The antibody Fv discussed here covered a patch of thiamine-phosphate synthase from Chloroflexota centred on a short helix bearing serines, an isoleucine and a tyrosine. A polar loop bordered it on one side, and a second helix with charged side chains on the other. All structures and binding outcomes below came from computation, not experiment.

Target sequence: MLKRKNFPNKILCLITDTKIKNKKETLNIIENSVSSGFNMIQLREKHMSSLELLDFGRKIQKIINNRALFIINDRVDIAMALKSDGIHLGEKSIPINLVKNLLGKEFLIGKSIHQVDSSLSIYESLINYWILGPIYKTLSHPNSKPIGLTPISELKKISKTPIIGIGGINENNSKDVIKKGCSGVAVKRYILESQKIHDDTKLIMKSIT

Starting design: VH: QVQLLESGAELARPGASVKLSCKASGYTFTSYAMQWVRQRPGQGLEWIGAIDPYDGVTRYSQKFKGKATLTADTSSSTASMQLSSLASEDSAVYYCARVNKTMDYWGQGTSVTVSS VL: DIQMTQSPSSLSASLGGKVTITCKANQDIKEVLAWYQHKPGKGPRLLIYYASSLASGISSRFSGSGSGRDYSFSISNLEPEDAATYYCLQYTTLPHTFGGGTKLEIK

A model of the two together, with the target as the first chain:
């Protein structure tokens, strides 16, 4: 069994979306992003078949070449088959206790949340990171109400687990996300639609460190 | 509209087990965690544990590990607590409470009396 | 485990008066504290959460304040129905823990 990679103090996460950029373009974007400082890549392609997702995941994993954490969204079977670094669970994912039974202790587990209450303390020590959002308004979900920065500080008060902020984050607003208590940020369109990935990565990295 | 209806009083002998129920209505049961609290005669409130009905994840106060077992049945919107190996110190009123920010709605309490 | 020291353990007060109850935590609880009213035969009622926020439907006669380890709860313009036992609860970390309670009697 391979040893688990160290979890970075500051996370810069890229989330895939082949509805924005095709597979070939996405692979090139991932290479440029990892080379420029992204340390987490989340494969999130809800409409791909199992074989398509597995094939795409293998190509991404080869490009990452252990320079970043590789996280599979939702699909426990794909995470197992690829031996990814972890899995990310959304609202419609199977329950975490079943995931832990299937994957064992070596996988990182992330969980999505959109509001904060004291029940989240149940998950302390069961997960490795939160993704909390959408923090700001985003074109990916134009009718969703952003939750703002306040839930970040609320979650920090009841959890010691690292928080990754998501939703409408760019180099101009990511500093506020970190100041409120996030350990990192996750982006999708900001990088997938970037014309200057290296420059944009350096800008957002500088903003969060 | 939120209502938590707890099961009736229990009389048990030492060493027995009882199962207390808490039926929820007026909200989406799987969207909120349920917590359990007890009050022994003449004492304050003690937190027992919590369950997320969505995925069955539980947490217990160390004092109640092995004593209490929390379950949730989503088909009946019912949270339950089984108390095992009952002793006289387990005589108390037991409450269920829904969590929204913190415990906002509570049941009326179930009295458990353990006597020989 | 976080210990909550609540004082006083009991008190008596006159109608129309004001009372203050305190809770002290043995470590910083970051204002993640609630206040409950408990009457015999009923479930507790949430009054205050996040140290100072009124719960829905609760009279502004109830108030809470504090930070760090030290928290206060007050009832102004006391009414007969305020006779009850009051508890603080820290909910920043598991296990969640209550103060010892304060029994309030109205003369």
């Amino acid at each position: 069994m391979l040893k688990r990679k160290n979890f970075p103090n500051k996370i810069l996460c890229l989330i895939t979306d082949t509805k924005i950029k095709n597979k070939k373009e996405t692979l090139n974007i991932i290479e440029n992003s990892v080379s420029s400082g992204f340390n987490m890549i989340q494969l999130r392609e809800k409409h791909m078949s199992s074989l398509e997702l597995l094939d795409f995941g293998r190509k991404i994993q080869k490009i990452i070449n252990n320079r970043a954490l590789f996280i599979i969204n939702d699909r426990v079977d794909i995470a197992m088959a690829l031996k990814s670094d972890g899995i990310h669970l959304g609202e419609k994912s199977i329950p975490i206790n079943l995931v832990k039974n299937l994957l064992g202790k070596e996988f990182l587990i992330g969980k999505s949340i959109h509001q904060v209450d004291s029940s989240l303390s149940i998950y302390e020590s069961l997960i490795n990171y939160w993704i909390l959002g959408p923090i700001y308004k985003t074109l990916s979900h134009p009718n969703s109400k952003p939750i703002g920065l306040t839930p970040i500080s609320e979650l920090k008060k009841i959890s010691k687990t690292p928080i990754i902020g998501i939703g409408g984050i760019n180099e101009n607003n990511s500093k506020d996300v970190i100041k409120k208590g996030c350990s990192g940020v996750a982006v999708k369109r900001y990088i997938l639609e970037s014309q200057k990935i290296h420059d944009d990565t350096k800008l957002i990295m500088k903003s969060i460190t | 509209q939120v209502q938590l209806l707890e099961s009736g009083a229990e009389l048990a002998r030492p060493g027995a087990s009882v199962k207390l129920s808490c039926k929820a209505s007026g909200y989406t049961f799987t969207s909120y965690a349920m917590q359990w609290v007890r009050q022994r005669p003449g004492q304050g409130l003690e937190w027992i544990g919590a369950i997320d009905p969505y995925d069955g994840v539980t947490r217990y106060s160390q004092k109640f590990k092995g004593k209490a077992t929390l379950t949730a049945d989503t088909s009946s919107s019912t949270a339950s607590m089984q108390l095992s190996s009952l002793a006289s110190e387990d005589s108390a009123v037991y409450y269920c409470a829904r969590v929204n920010k913190t415990m906002d709605y509570w049941g009326q309490g179930t009295s458990v009396t353990v006597s020989s | 485990d976080i210990q909550m020291t609540q004082s006083p353990s009991s008190l008596s007060a006159s109608l129309g008066g004001k009372v203050t109850i305190t809770c002290k935590a043995n470590q910083d609880i970051k204002e993640v504290l609630a206040w409950y009213q408990h009457k015999p035969g009923k479930g507790p009622r949430l009054l205050i959460y996040y140290a100072s926020s009124l719960a829905s439907g609760i009279s502004s006669r109830f108030s809470g304040s504090g930070s760090g380890r030290d928290y206060s709860f007050s009832i102004s313009n006391l009414e007969p129905e305020d006779a009850a036992t009051y508890y603080c609860l820290q909910y920043t970390t598991l296990p969640h823990t209550f103060g010892g309670g304060t029994k309030l009697e109205i003369k």

H: and L: mark the binder's heavy and light chains, and unprefixed residues belong to the target. Numbering is sequential along each chain. Each trial was compared with the incumbent, the best design up to that point.

## Trial 1: H:100 and L:94

With H:Asn100Gly and L:Leu94Tyr, predicted binding was much weaker. H:Asn100 in CDR-H3 had only grazed Asp117, while L:Leu94 in CDR-L3 had rested on Ser121. The variant could not be placed reliably on the target. Glycine may have loosened its loop, or tyrosine may have crowded the helix.

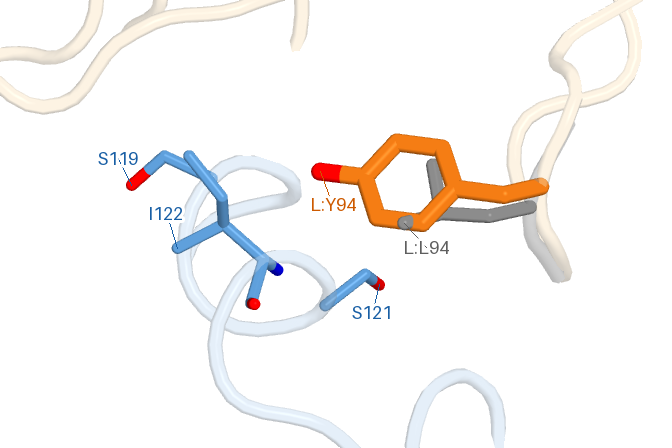
L:Leu94Tyr near Ser119, Ser121 and Ile122, with the old side chain gray, the new one orange and target residues blue. The close-ups each come from a single predicted structure, whose polar contacts are dashed; the description keeps to bonds found in a majority of the models.

## Trial 2: H:52 and H:102

H:Asp52Ser with H:Thr102Val left predicted binding unchanged. In CDR-H2, the aspartate's hydrogen bond to Tyr123 gave way to faint serine contacts with Ile122 and Tyr123. Both residues at H:102 merely brushed Ser118. H:Tyr54 gained contacts with Glu91 and Lys92, while H:Ala50 lost Ile122. The aspartate's bond seemed dispensable, but the starting design remained the incumbent.

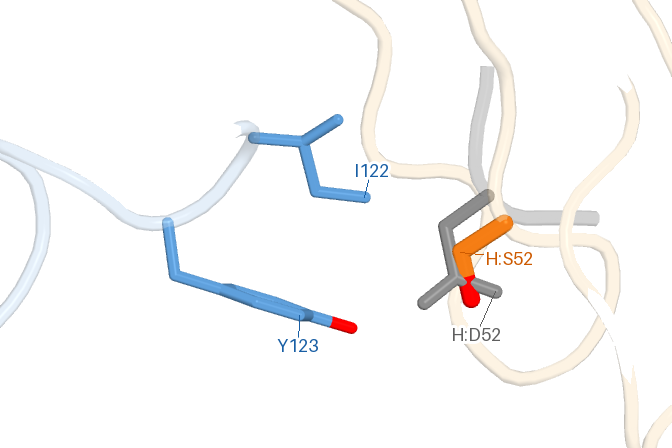
H:Asp52Ser beside Ile122 and Tyr123.

## Trial 3: H:101 and L:94

The pair H:Lys101Arg and L:Leu94Val was predicted to be harmful. The CDR-H3 lysine had formed a salt bridge with Glu154 and a hydrogen bond to the Val116 backbone. Arginine kept only the main-chain bonds to Ser118, so preserving charge did not preserve the interactions. The shorter valine hardly reached Ser121, and H:Ala33 lost Ser119. Either replacement could have been responsible.

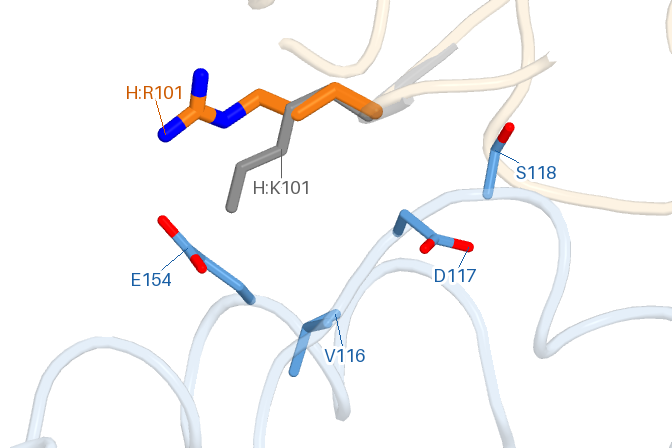
H:Lys101Arg with Val116, Asp117, Ser118 and Glu154.

## Trial 4: H:52

Predicted binding was improved by H:Asp52Ile alone, which became the incumbent. Isoleucine gave up the hydrogen bond to Tyr123 and instead packed against both Ile122 and Tyr123. A hydrophobic side chain probably suited this pair better than a carboxylate, which is costly to strip of water. Nearby, L:Leu94 gained Ile122, H:Val99 exchanged Ser119 for Asp117, and contacts from H:Ala33 to Ser119 and H:Asp55 to Pro95 disappeared.

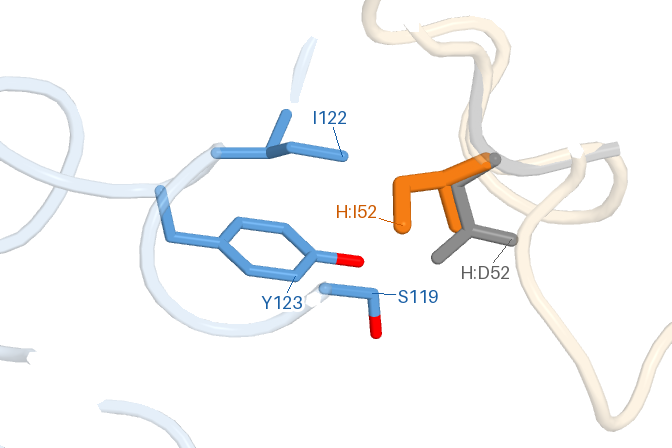
H:Asp52Ile against Ser119, Ile122 and Tyr123.

## Trial 5: H:54 and H:55

Combining H:Tyr54Phe and H:Asp55Asn greatly reduced predicted binding. Without its hydroxyl, the ring at H:54 lost a hydrogen bond to the Ser93 backbone and lay against Glu91 and Lys92. H:Asp55 had made a salt bridge with Lys111, hydrogen-bonded to Tyr123, and packed against Ile96 and Tyr123. Neutral asparagine only skimmed Pro95 and Tyr123. H:Val57 also moved from Ile122 and Leu126 to Ile96, and L:Glu31 lost its salt bridge with Lys157. These polar groups may together have held CDR-H2 in register.

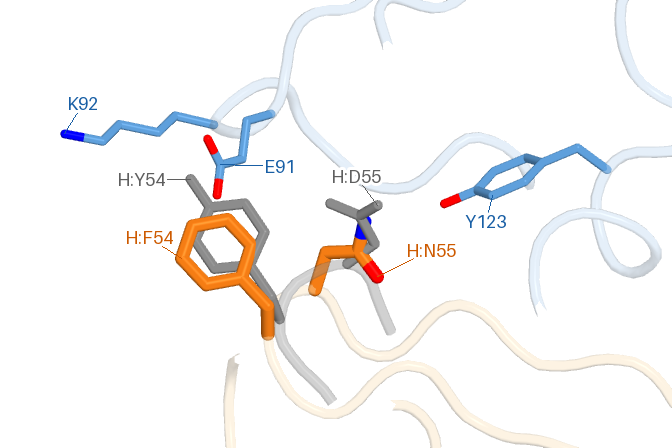
H:Asp55Asn and H:Tyr54Phe near Glu91, Lys92 and Tyr123, with the old binder laid onto the new pose.

## Trial 6: H:59 and L:92

H:Arg59Leu plus L:Thr92Ile was predicted to be very harmful. The CDR-H2 arginine had packed against Ile122 and hydrogen-bonded to the backbones of Ile122 and Glu124. The CDR-L3 threonine had bonded to the Lys157 backbone. Neither new side chain could make such bonds, but no dependable pose emerged to show which change mattered.

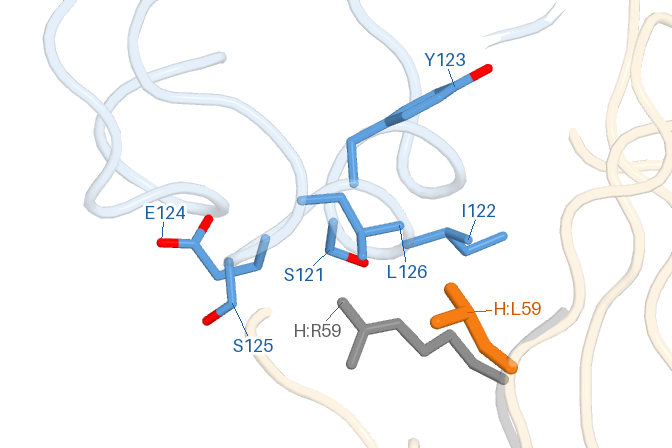
H:Arg59Leu along Ser121 to Leu126, with the variant laid onto the earlier design's pose.

## Trial 7: H:99

On its own, H:Val99Lys made predicted binding far weaker. The CDR-H3 valine had sat against Asp117, and the variant had no convincing binding mode. Although an acidic neighbour might seem to invite lysine, there was probably too little room for a long, charged side chain.

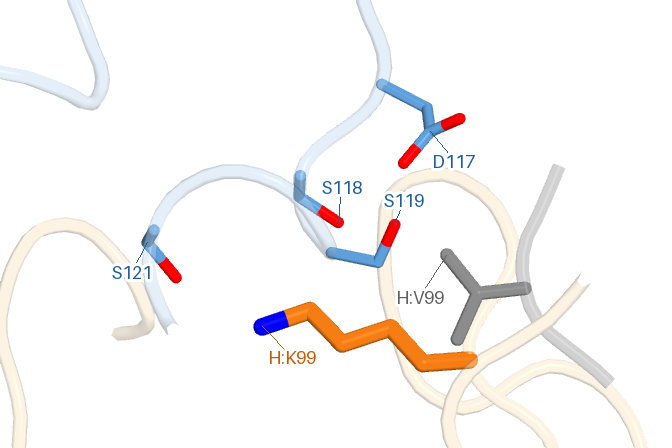
H:Val99Lys near Asp117, Ser118, Ser119 and Ser121.

## Trial 8: H:52 and L:50

Predicted binding was unchanged after H:Ile52Val and L:Tyr50Asp, so the incumbent stayed. Valine preserved the packing against Ile122 and Tyr123, while H:Asp55 shifted from Ile96 to Pro95. In CDR-L2, the tyrosine had leaned on Glu154, whereas aspartate made no lasting contact. That ring apparently contributed little.

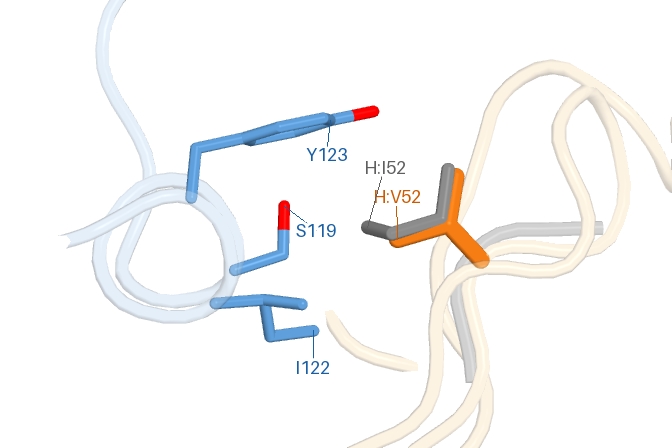
H:Ile52Val beside Ser119, Ile122 and Tyr123.

## Trial 9: H:59

The single replacement H:Arg59Val was predicted to be harmless, though it did not displace the incumbent. Valine still packed against Ile122 without either of arginine's hydrogen bonds. Contacts from H:Ala50 to Ile122, L:Glu31 to Lys157 and L:Val32 to Ile158 also lapsed. Arginine's bonds thus seemed optional, which pointed to L:Thr92Ile, or to leucine's particular shape, as the problem in trial 6.

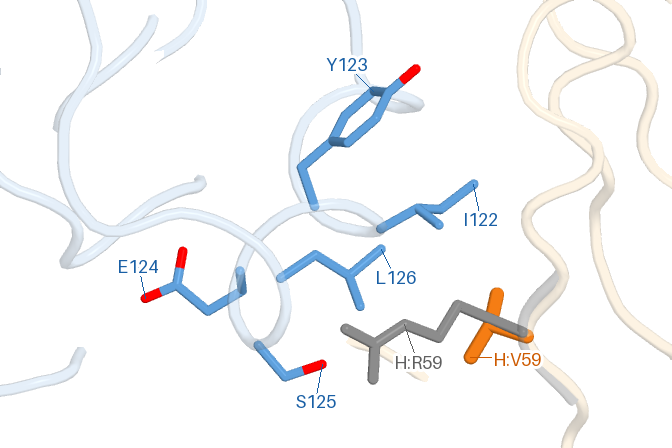
H:Arg59Val alongside Ile122 to Leu126.

## Trial 10: H:33 and H:57

Together, H:Ala33Gly and H:Val57Ile gave stronger predicted binding, and both were carried forward. In CDR-H1, glycine touched Ser119 as lightly as alanine had. In CDR-H2, isoleucine kept valine's contacts with Ile122 and Leu126 and also reached Ile96. Better filling of this hydrophobic patch was a plausible explanation, although neither replacement was tested alone.

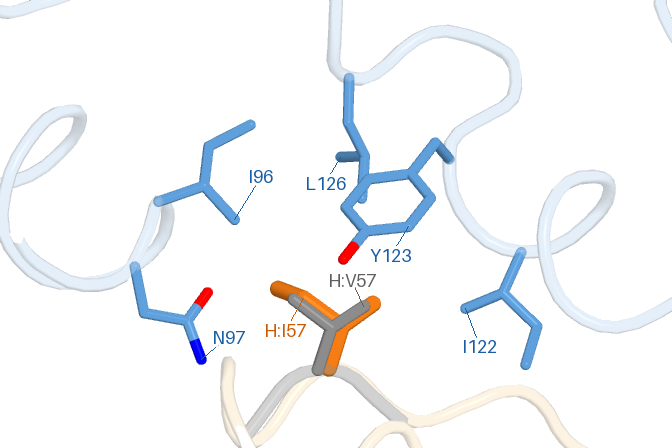
H:Val57Ile among Ile96, Asn97, Ile122, Tyr123 and Leu126.

## Trial 11: H:52 and H:54

Predicted binding was sharply reduced with H:Ile52Tyr and H:Tyr54Phe. Isoleucine had by then packed against Ser119, Ile122 and Tyr123, but tyrosine kept only Tyr123. Phenylalanine lost the hydrogen bonds to the Glu91 and Ser93 backbones and made only glancing contact with that loop. H:Asp55 gained Pro95 but lost its bond to the Ile96 backbone. Poor fit at H:52 and the missing hydroxyl at H:54 could both have contributed.

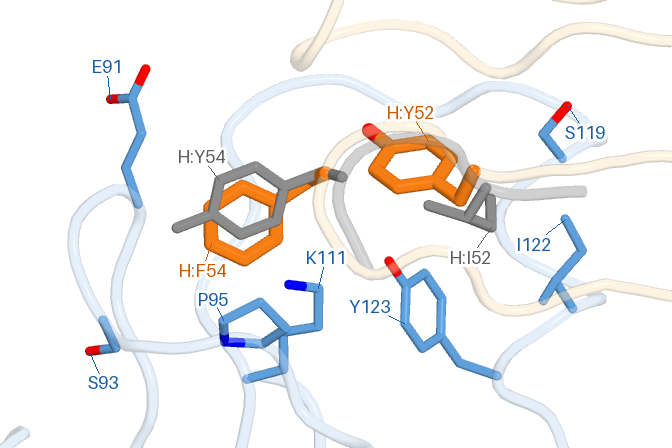
H:Tyr54Phe and H:Ile52Tyr with Glu91, Ser93, Pro95, Lys111, Ser119, Ile122 and Tyr123.

## Trial 12: L:93

L:Thr93Lys left predicted binding essentially unchanged and was not kept at this stage. Neither side chain at this CDR-L3 position made a persistent contact with the target, which probably explained the tolerance.

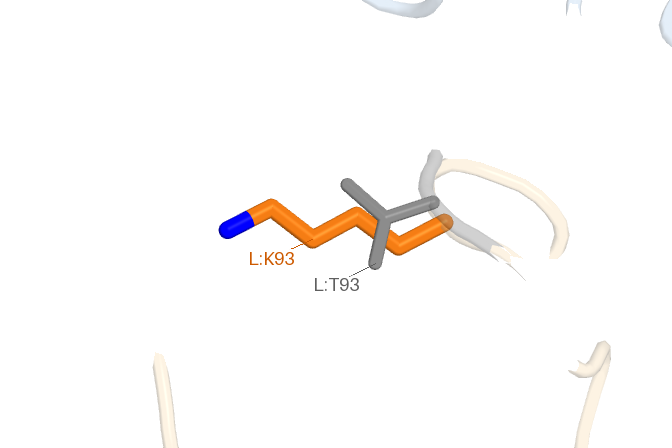
L:Thr93Lys, with no target residue close enough to draw.

## Trial 13: H:99

With H:Val99Tyr alone, predicted binding was much weaker. Valine had nestled against Asp117, and the tyrosine variant yielded no trustworthy pose. Since lysine and tyrosine differ in chemistry but are both larger than valine, limited space was the simplest inference.

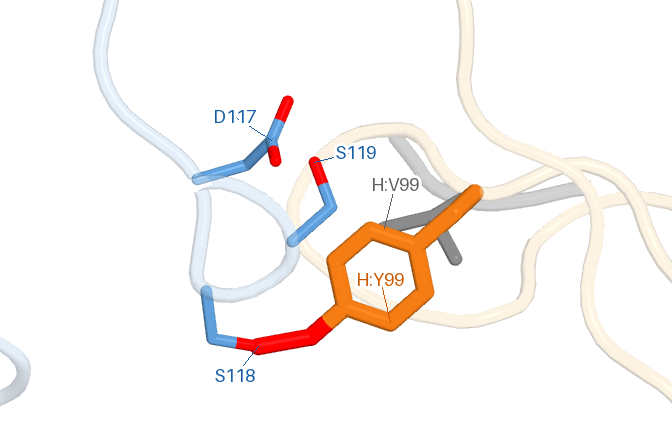
H:Val99Tyr next to Asp117, Ser118 and Ser119.

## Trial 14: H:52 and L:92

The replacements H:Ile52Tyr and L:Thr92Ser were predicted to be strongly harmful. Tyrosine touched Ser119 and Tyr123 but again lost Ile122, while serine preserved threonine's hydrogen bond to the Lys157 backbone. H:Asp55 again traded its Ile96 bond for Pro95 contact, H:Val99 gained Ser118, and L:Lys30 lost a main-chain bond to Lys157. The pattern shared with trial 11 suggested that the bulky ring disturbed CDR-H2, though it was never tried alone.

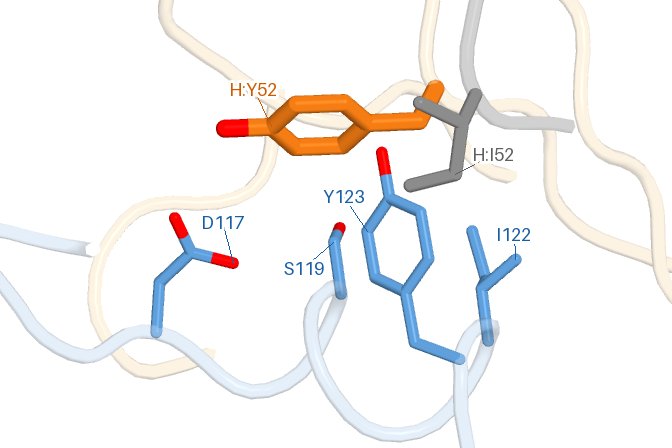
H:Ile52Tyr near Asp117, Ser119, Ile122 and Tyr123.

## Trial 15: H:35 and L:93

Predicted binding was improved by H:Gln35Thr with L:Thr93Lys, and both entered the incumbent. The CDR-H1 glutamine had just brushed Ser118, and neither new residue held a contact with the target. H:Val99, however, gained packing against Ser118 and Ser119. Because L:Thr93Lys alone had been neutral, the gain probably came from H:Gln35Thr, perhaps helped by its partner. The smaller threonine may have let the helix settle against CDR-H3.

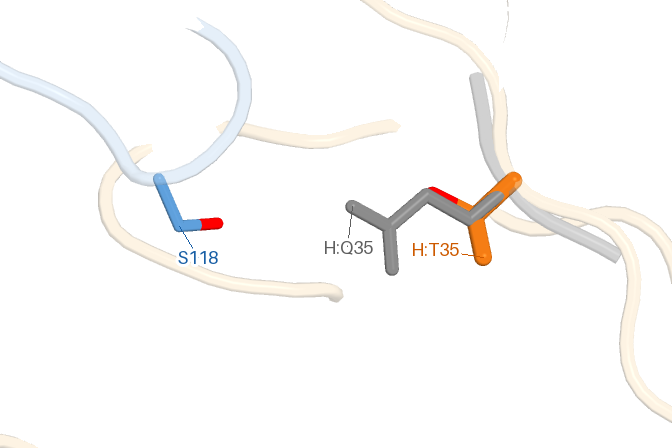
H:Gln35Thr near Ser118.

## The design and its target

The best design came from trial 15 and carried H:Ala33Gly, H:Gln35Thr, H:Asp52Ile, H:Val57Ile and L:Thr93Lys. Its predicted binding was far stronger than that of the starting design, and its interface was modelled with confidence.

Final design: VH: QVQLLESGAELARPGASVKLSCKASGYTFTSYGMTWVRQRPGQGLEWIGAIIPYDGITRYSQKFKGKATLTADTSSSTASMQLSSLASEDSAVYYCARVNKTMDYWGQGTSVTVSS VL: DIQMTQSPSSLSASLGGKVTITCKANQDIKEVLAWYQHKPGKGPRLLIYYASSLASGISSRFSGSGSGRDYSFSISNLEPEDAATYYCLQYTKLPHTFGGGTKLEIK

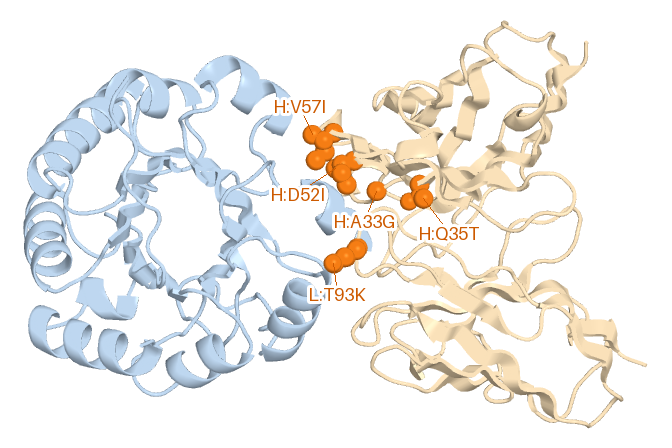
The whole final complex, with the target pale blue, the binder pale orange and side chains that differ from the start as orange spheres.

The predictions favored branched aliphatic side chains around Ile122 and Tyr123: isoleucine or valine at H:52, and isoleucine at H:57. Beside the Asp117 to Ser119 stretch, they favored a compact valine at H:99 and probably a small residue at H:35.

The best-scoring polar arrangement had H:Tyr54 bonding to the Glu91 and Ser93 backbones, H:Asp55 pairing with Lys111 and Tyr123, H:Lys101 reaching Glu154, and a hydroxyl at L:92 meeting the Lys157 backbone. L:Leu94 added packing against Ser121 and Ile122. Evidence for these five came only from paired replacements. H:59, L:50 and L:93 each tolerated a very different side chain.

The predictions argued against large residues at H:99 and, less conclusively, against tyrosine at H:52 or removing the hydroxyl and charge from H:54 and H:55.